Nanobody replacements at a ketosteroid isomerase surface

The target is a ketosteroid isomerase from Actinomycetes. Its site spans two helical segments, the adjoining loops and neighbouring strands.

Target sequence: MTTPLQTLSSYNDALAAGDMDAFVALLAPEIVWHQPGSHPLSGDHTGPGAVLDLLGGFMTASAGTFQVRPTDAPRVNGDLVALPVEFSGAREGRADLAMAGTDLFRISGGLIREVWLFSADQDVENAFWA

Starting nanobody sequence: QVQLVESGGGLVQAGGSLKVSCAASGRTFSTYDFAWFRQAPGKEREFVSGITIEGGTFYADSVKGRFTISRDNTKNTVSLQMDSLKPEDTAVYYCAALELGLGAFPRFSAKFYWGQGTQVTVSS

Predicted starting complex, target first:
């Protein structure tokens, strides 16, 4: 039986190893990734392929500068894990993005099943990704 | 690895239109995001437009509303339709394929594969 924190640890291990197959294997086939706001990448992204496309989209739009990093320990409530983050990027002609956020994961059966992203300033994020 | 060849550059009058294209070969076309960058003499290479695997599009503010990026997965091509061209659009236009990478910190990286470029010259 795998706990939500053990699943998150496996997720971090896959990232550390640069292991794309292991990373994707932790995403439930029915995963939904909820990107907030009203920018081109906002909305629901269903399935591991769509999640990878979303991440690639941030990288493409930011000419490779998009990053997310944890800023504090995760907080757990049952199947939910809240992870404080900072996300950043640069786009030509726009002020650099460096913004606090929270990633909320729903994790069960050793798989990430749903993710909601929260941004400290949604209007600024919308304008940055427009 | 992917190989990219741009075509369609040329001389065009201000206010005119031009379409540049990028043919991709080697690795599977459908596994990459693509972008157009440009570089004018004496300037740094700058992002122009991008398109994701699923068709999401992005544009630099300087070209938004005038340029349209598209991809054709059956022909393995990425195109940039450039309308209402201005002299400041004069540059070598480069096609790039983006490969998403992973790491512990930074968590994400990008590896770009570049074409040779095609010259676009806009006369006033």
């Amino acid at each position: 039986m795998t706990t939500p924190l053990q699943t998150l640890s496996s997720y971090n291990d896959a990232l550390a190893a640069g292991d794309m197959d292991a990373f994707v294997a932790l995403l439930a086939p029915e995963i939904v990734w909820h990107q907030p706001g009203s920018h081109p990448l906002s909305g629901d992204h269903t399935g591991p392929g769509a999640v990878l496309d979303l991440l690639g989209g941030f990288m493409t739009a930011s000419a490779g500068t998009f990053q997310v990093r944890p800023t504090d320990a995760p907080r757990v409530n049952g199947d939910l894990v809240a992870l404080p983050v900072e996300f950043s990027g640069a786009r030509e002609g726009r002020a650099d993005l460096a913004m606090a956020g929270t990633d909320l994961f729903r994790i069960s059966g050793g798989l990430i099943r749903e993710v909601w992203l929260f941004s400290a300033d949604q209007d600024v994020e919308n304008a940055f990704w427009a | 690895q992917v190989q990219l060849v741009e075509s369609g550059g040329g001389l065009v009058q201000a206010g005119g239109s031009l379409k540049v294209s990028c043919a991709a070969s080697g690795r599977t076309f459908s596994t990459y995001d693509f972008a157009w960058f440009r570089q004018a003499p004496g300037k740094e290479r700058e992002f122009v437009s991008g398109i994701t695997i699923e068709g999401g599009t992005f544009y630099a503010d300087s070209v938004k509303g005038r340029f349209t990026i598209s991809r054709d997965n059956t022909k393995n091509t990425v195109s940039l339709q450039m309308d209402s061209l201005k002299p400041e659009d004069t540059a070598v236009y480069y096609c790039a394929a983006l490969e998403l990478g992973l790491g512990a910190f930074p968590r994400f990286s990008a590896k770009f594969y570049w074409g040779q470029g095609t010259q676009v010259t806009v006369s006033s």

All structures and outcomes here come from computation, not from measurement. Each variant is built on and compared with the template, the best design so far, which changes only when a variant outperforms it. Target residues are always labelled as such; all others belong to the nanobody.

1. Y59F+A104S+P106I. In CDR3, A104 makes a backbone hydrogen bond with target L15 and rests on target A16, while P106 meets target Q67; Y59 in CDR2 grazes target R91 and R94. Predicted binding is much weaker. S104 loses the bond, I106 moves to target P70, and R107 leaves target N12, L15 and P70, suggesting a displaced loop.

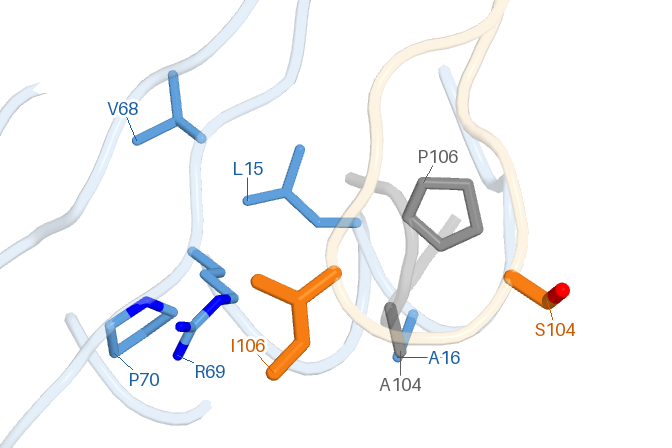
P106I and A104S near target L15, A16 and P70, with old side chains gray, new ones orange and target residues blue. These views use one predicted model apiece and draw its polar contacts as dashes; the text follows the consensus of the predictions, so the two can differ.

2. Y59E+L98I+F112S. Y59 is peripheral, while in CDR3 L98 lies against target M59 and F112 covers target A63 and G64. The variant comes out far behind in the prediction. No reliable pose emerges, though losing the F112 ring plausibly removes useful packing.

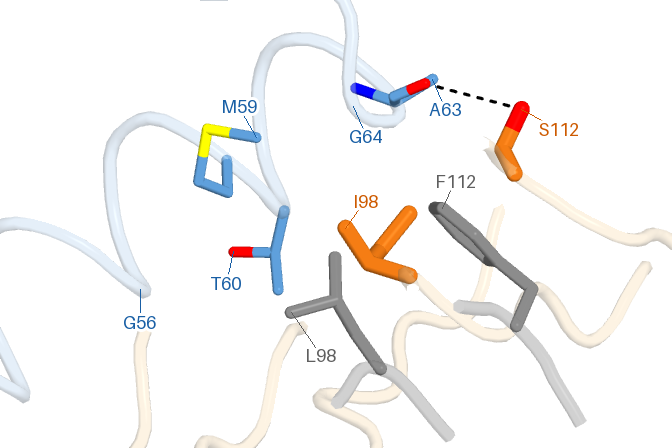
L98I and F112S with target M59, A63 and G64.

3. I53V+F58L+S109T. In CDR2, the I53 backbone bonds to target D53 and F58 covers target L41, G57 and A61; S109 skims target M59 and Q67. The set is predicted to impair binding severely. L58 trades target A61 for P40, and hydrogen bonds to target D53 and T60 disappear, perhaps because the smaller side chains reseat CDR2.

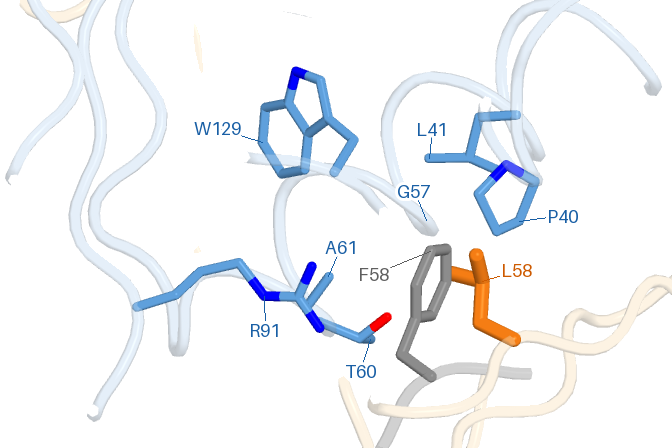
F58L with target P40, L41, G57 and A61.

4. T52V+L102Y+G103K. T52 hydrogen-bonds to target D53, L102 nestles among target L15, G18, M20 and F23, and G103 pairs backbones with target L15. These replacements are predicted to destabilize the complex greatly. Nearly all those contacts vanish: valine lacks the bonding hydroxyl, and tyrosine probably fits the hydrophobic patch poorly.

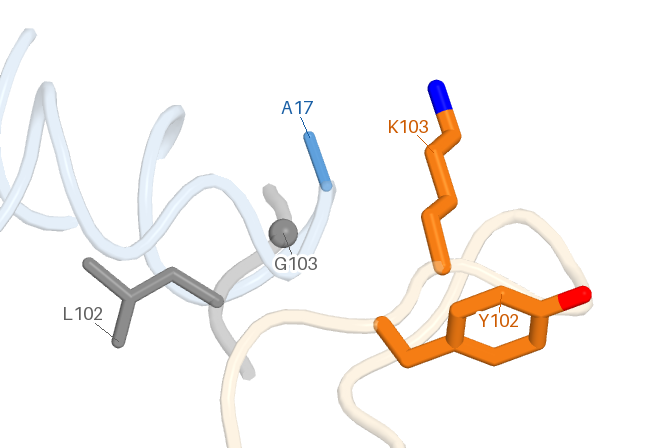
L102Y and G103K near target A17.

5. L102W+F105R+F108Y+F112L. L102 occupies the hydrophobic patch, F105 meets target R69, F108 contacts target L55, Q67 and V68, and F112 covers target A63 and G64. The combination is predicted to be highly damaging. Its placement is uncertain, so contacts cannot identify the cause.

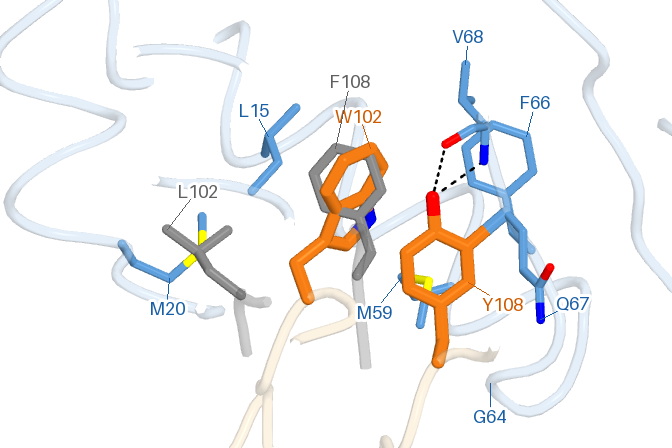
L102W and F108Y with target L15, M20 and V68.

6. E54G+G103N+F105R+P106Y. E54 lies against target D53, G103 bonds to target L15, and F105 and P106 touch target R69 and Q67, respectively. Predicted binding is stronger, and this variant becomes the template. Y106 spans target Q67 and R69 and pairs backbones with target V68, while R107 gains a hydrogen bond to target Y11 and a salt bridge to target D103. Better anchoring and removal of an acid beside target D53 may both contribute, but no replacement is tested alone.

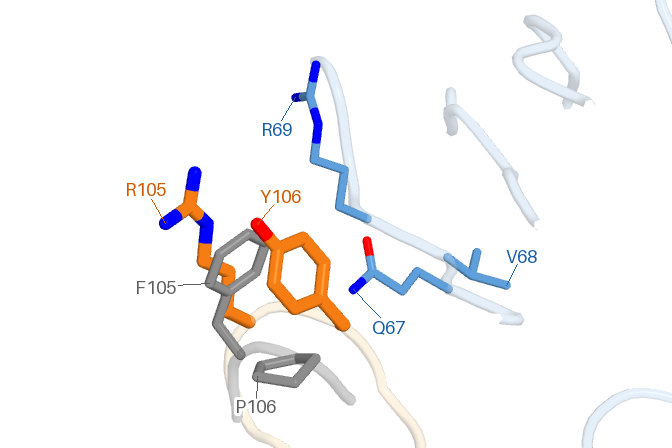
P106Y and F105R with target Q67, V68 and R69.

7. F58I+Y106L+S109N+A110D. F58 covers target L41, Y106 follows the strand around target V68, and S109 and A110 brush target M59. In the prediction, the variant falls far behind, with no dependable pose. Losing two rings or placing a charge near methionine could be responsible.

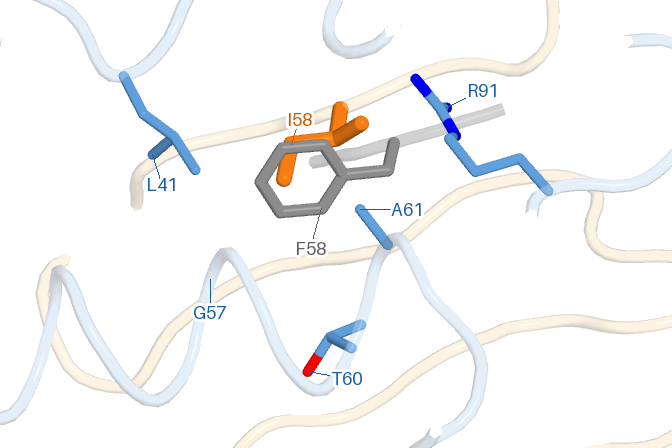
F58I with target L41, G57 and A61.

8. G54L+L100P+Y106W. The G54 backbone bonds to target D53, L100 rests on target M20 and L55, and Y106 lines the target strand. Much weaker binding is predicted. The model cannot place this variant securely; proline may distort CDR3, or the larger side chains may crowd the interface.

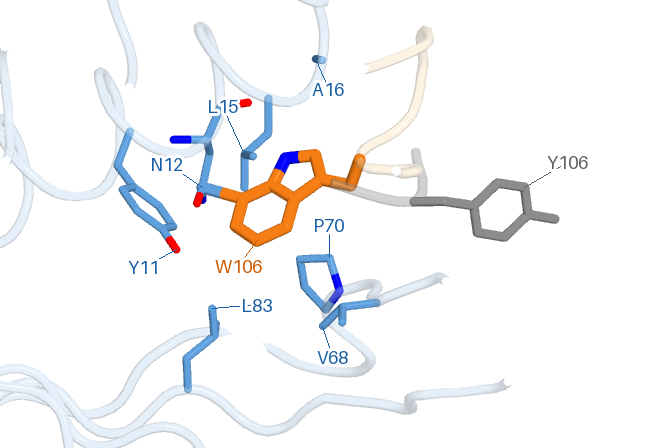
Y106W with target L15, V68 and P70.

9. D33G+Y59L+A104L+F112Y. D33 in CDR1 hydrogen-bonds to target T60, Y59 grazes target R91, A104 meets target A16, and F112 covers target A63 and G64. The changes are predicted to be very damaging. L104 adds contact with target N12 and L15, but G33 loses the bond and Y112 leaves target G64. The extra packing apparently cannot compensate.

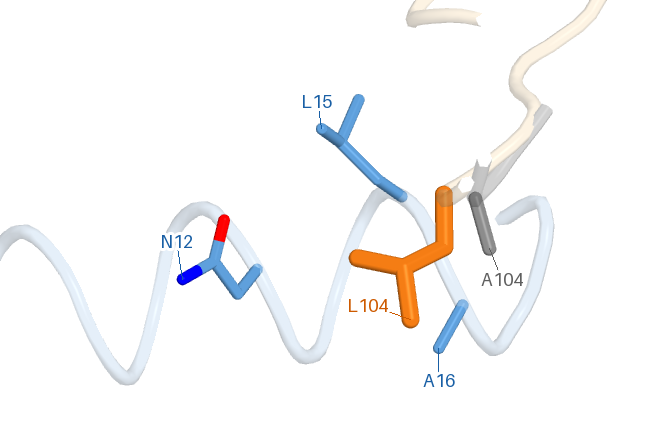
A104L with target N12, L15 and A16.

10. I53R+N103G+A104S+Y106F. I53 and N103 only skim target D53 and L15, respectively; A104 touches target A16 and Y106 bonds to target V68. The complex is predicted to be strongly destabilized. F106 moves toward target N12, L15 and P70 without the backbone bond, and R107 loses its bond to target Y11, suggesting looser CDR3 anchoring.

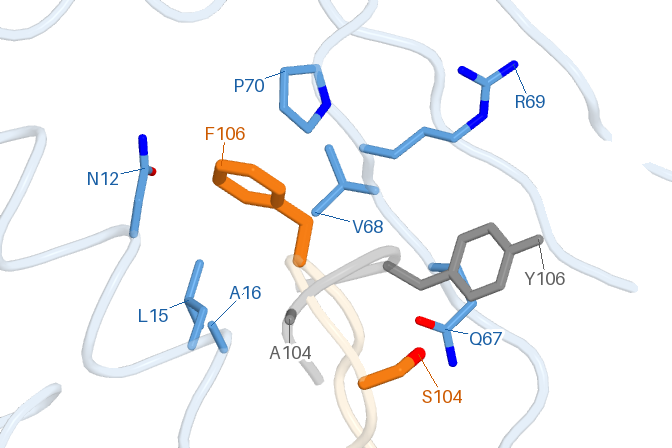
Y106F and A104S with target N12, L15, R69 and P70.

11. T52D+F58L+Y106W. T52 bonds to target D53, F58 covers target L41 and G57, and Y106 spans target Q67 and R69. Predicted binding is far weaker. No trustworthy pose results, although an aspartate facing target D53 would be expected to repel it.

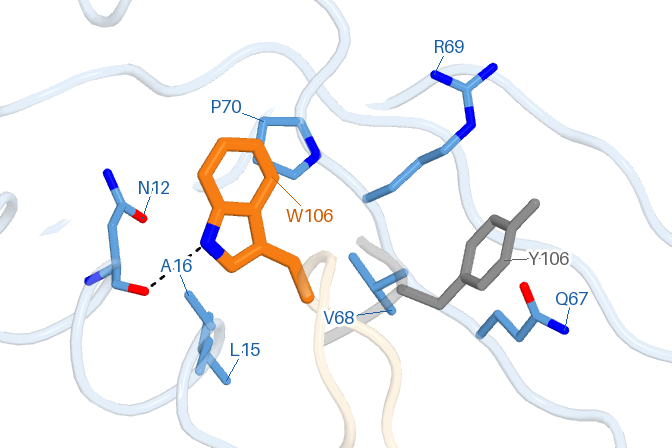
Y106W with target Q67, V68 and R69.

12. R105F+Y106F+R107G. R105 brushes the target strand, Y106 bonds to it, and R107 engages target Y11, L15, V68 and D103. The set is predicted to impair binding greatly. F105 and G107 make no lasting contact, and F106 hardly reaches target V68. Losing arginine's polar network is a likely cause, though not an isolated one.

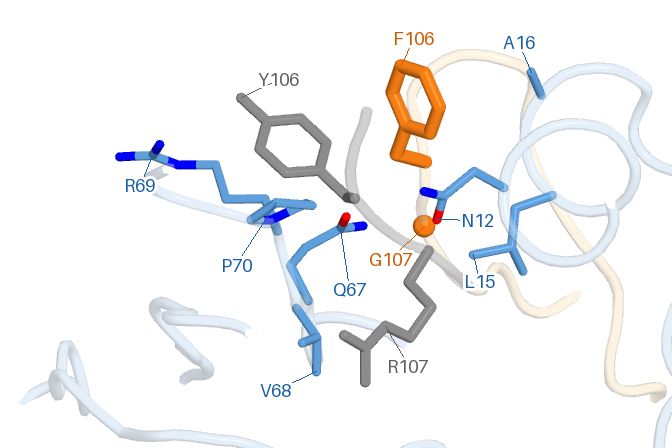
R107G and Y106F with target L15, Q67 and V68.

13. I53R+G101R+A104P. I53 and G101 lightly touch target D53 and M20, respectively, and A104 rests on target A16. This variant comes out ahead in the prediction and becomes the template. R53 lies against target D53 and P104 against target L15 and A16, while R101 stays marginal. Proline may stiffen the loop and arginine may complement the acid, although I53R also occurs in variant 10.

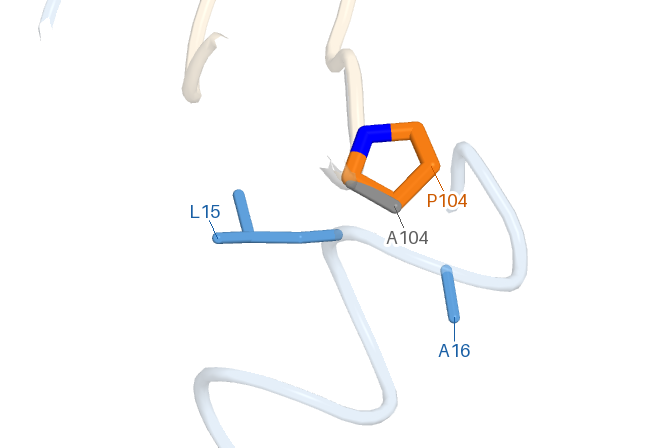
A104P with target L15 and A16.

14. T52R+Y59F+L100W+P104G. T52 bonds to target D53, Y59 grazes target R91, L100 meets target M20 and L55, and P104 meets target L15 and A16. The prediction puts the variant far behind. R52 bonds to the target D53 backbone and W100 spreads onto target L52, G56 and M59, but G104 loses packing and framework F47 leaves target A63. Crowding or loop flexibility may outweigh the added contact.

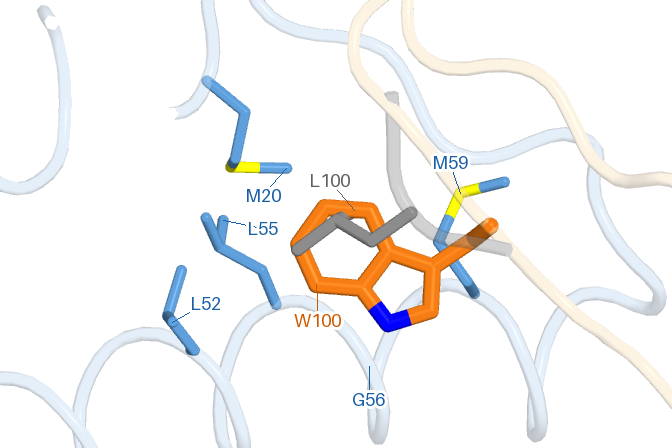
L100W with target M20, L52, L55 and M59.

15. D33Y+F58I+R107Y. D33 touches target G56, F58 covers target L41 and the nearby helix, and R107 bonds to target Y11 and D103. Together they are predicted to destabilize the complex severely. Y33 gains a bond to the target L52 backbone, I58 leaves target L41, and Y107 packs without either polar link. A ring probably cannot substitute for the charge pair.

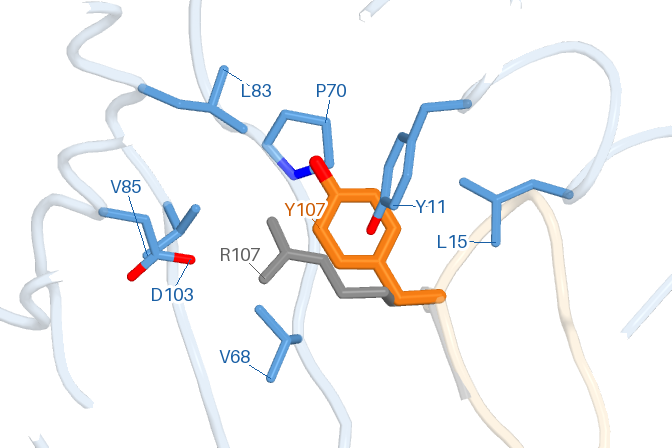
R107Y with target Y11, L15, V68 and D103.

16. D33N+L102D+F112W. D33 sits near target D53 and G56, L102 fills the patch around target M20 and F23, and F112 covers target A63 and G64. Predicted binding weakens sharply. D102 keeps only target G18, W112 keeps only target A63, and T52 and G54 lose their bonds to target D53, despite a new salt bridge to it from R53. The cost of burying a charge likely keeps D102 out of the patch.

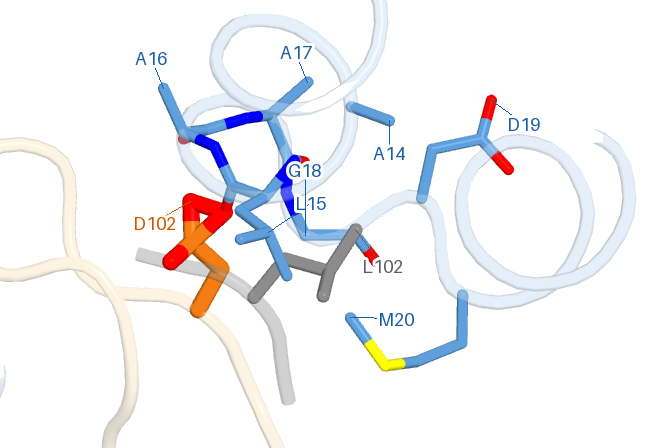
L102D with target L15, G18 and M20.

17. F58R+P104S+Y106H. F58 covers target L41, G57, T60 and A61, P104 meets target L15 and A16, and Y106 lines the target strand. The replacements are predicted to be highly damaging. H106 bonds to target Q67 and V68 but leaves target R69; R58 retains only target L41, and S104 only target A16. Reduced packing is the probable cost.

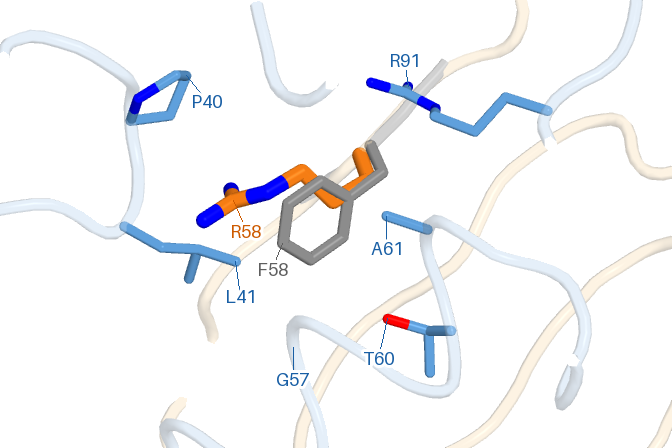
F58R with target L41, G57, T60 and A61.

18. L100D+N103F+Y106Q+R107K. L100 rests on target M20 and L55, N103 skims target L15, Y106 bonds to target V68, and R107 reaches target Y11 and D103. The variant comes out far behind in the prediction. The pose shifts: F103 settles on target M59, F66 and V68, D100 leaves target L55, and Q106 and K107 reach only target Q67. Positive charge at 107 seems insufficient to hold this altered loop.

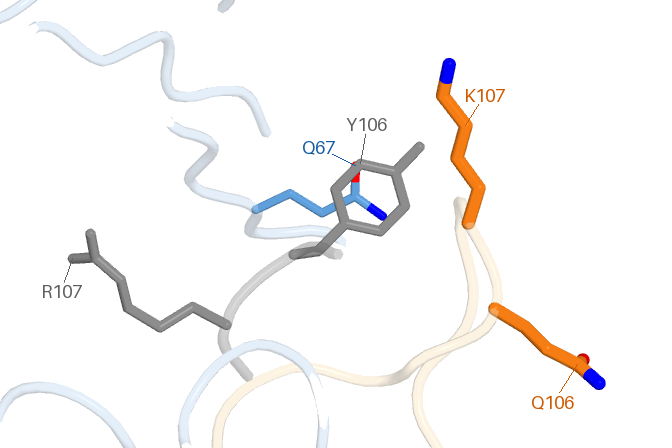
R107K and Y106Q near target Q67.

Variant 13 is the best design, with predicted binding far stronger than at the start. It carries I53R+E54G+G101R+G103N+A104P+F105R+P106Y.

Final nanobody sequence: QVQLVESGGGLVQAGGSLKVSCAASGRTFSTYDFAWFRQAPGKEREFVSGITRGGGTFYADSVKGRFTISRDNTKNTVSLQMDSLKPEDTAVYYCAALELRLNPRYRFSAKFYWGQGTQVTVSS

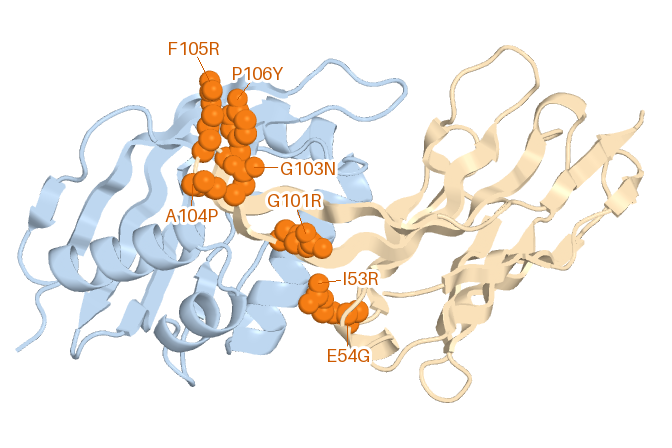
The final complex, with the target pale blue, the nanobody pale orange and side chains that differ from the start as orange spheres.

Because replacements come in groups, preferences at single positions are inferences. The predictions favor a CDR3 that combines hydrophobic packing with polar anchors: leucines at 100 and 102 around target M20, proline at 104 against target L15 and A16, tyrosine at 106 along the target strand, and arginine at 107 reaching target Y11 and D103. Phenylalanines at 58, 108 and 112 supply further nonpolar cover. Opposite target D53, the favored arrangement is threonine at 52, arginine at 53 and glycine at 54. The predictions disfavor acids facing target D53 or the hydrophobic patch, bulky rings at 100 or 102, and extra contact gained at the expense of these anchors.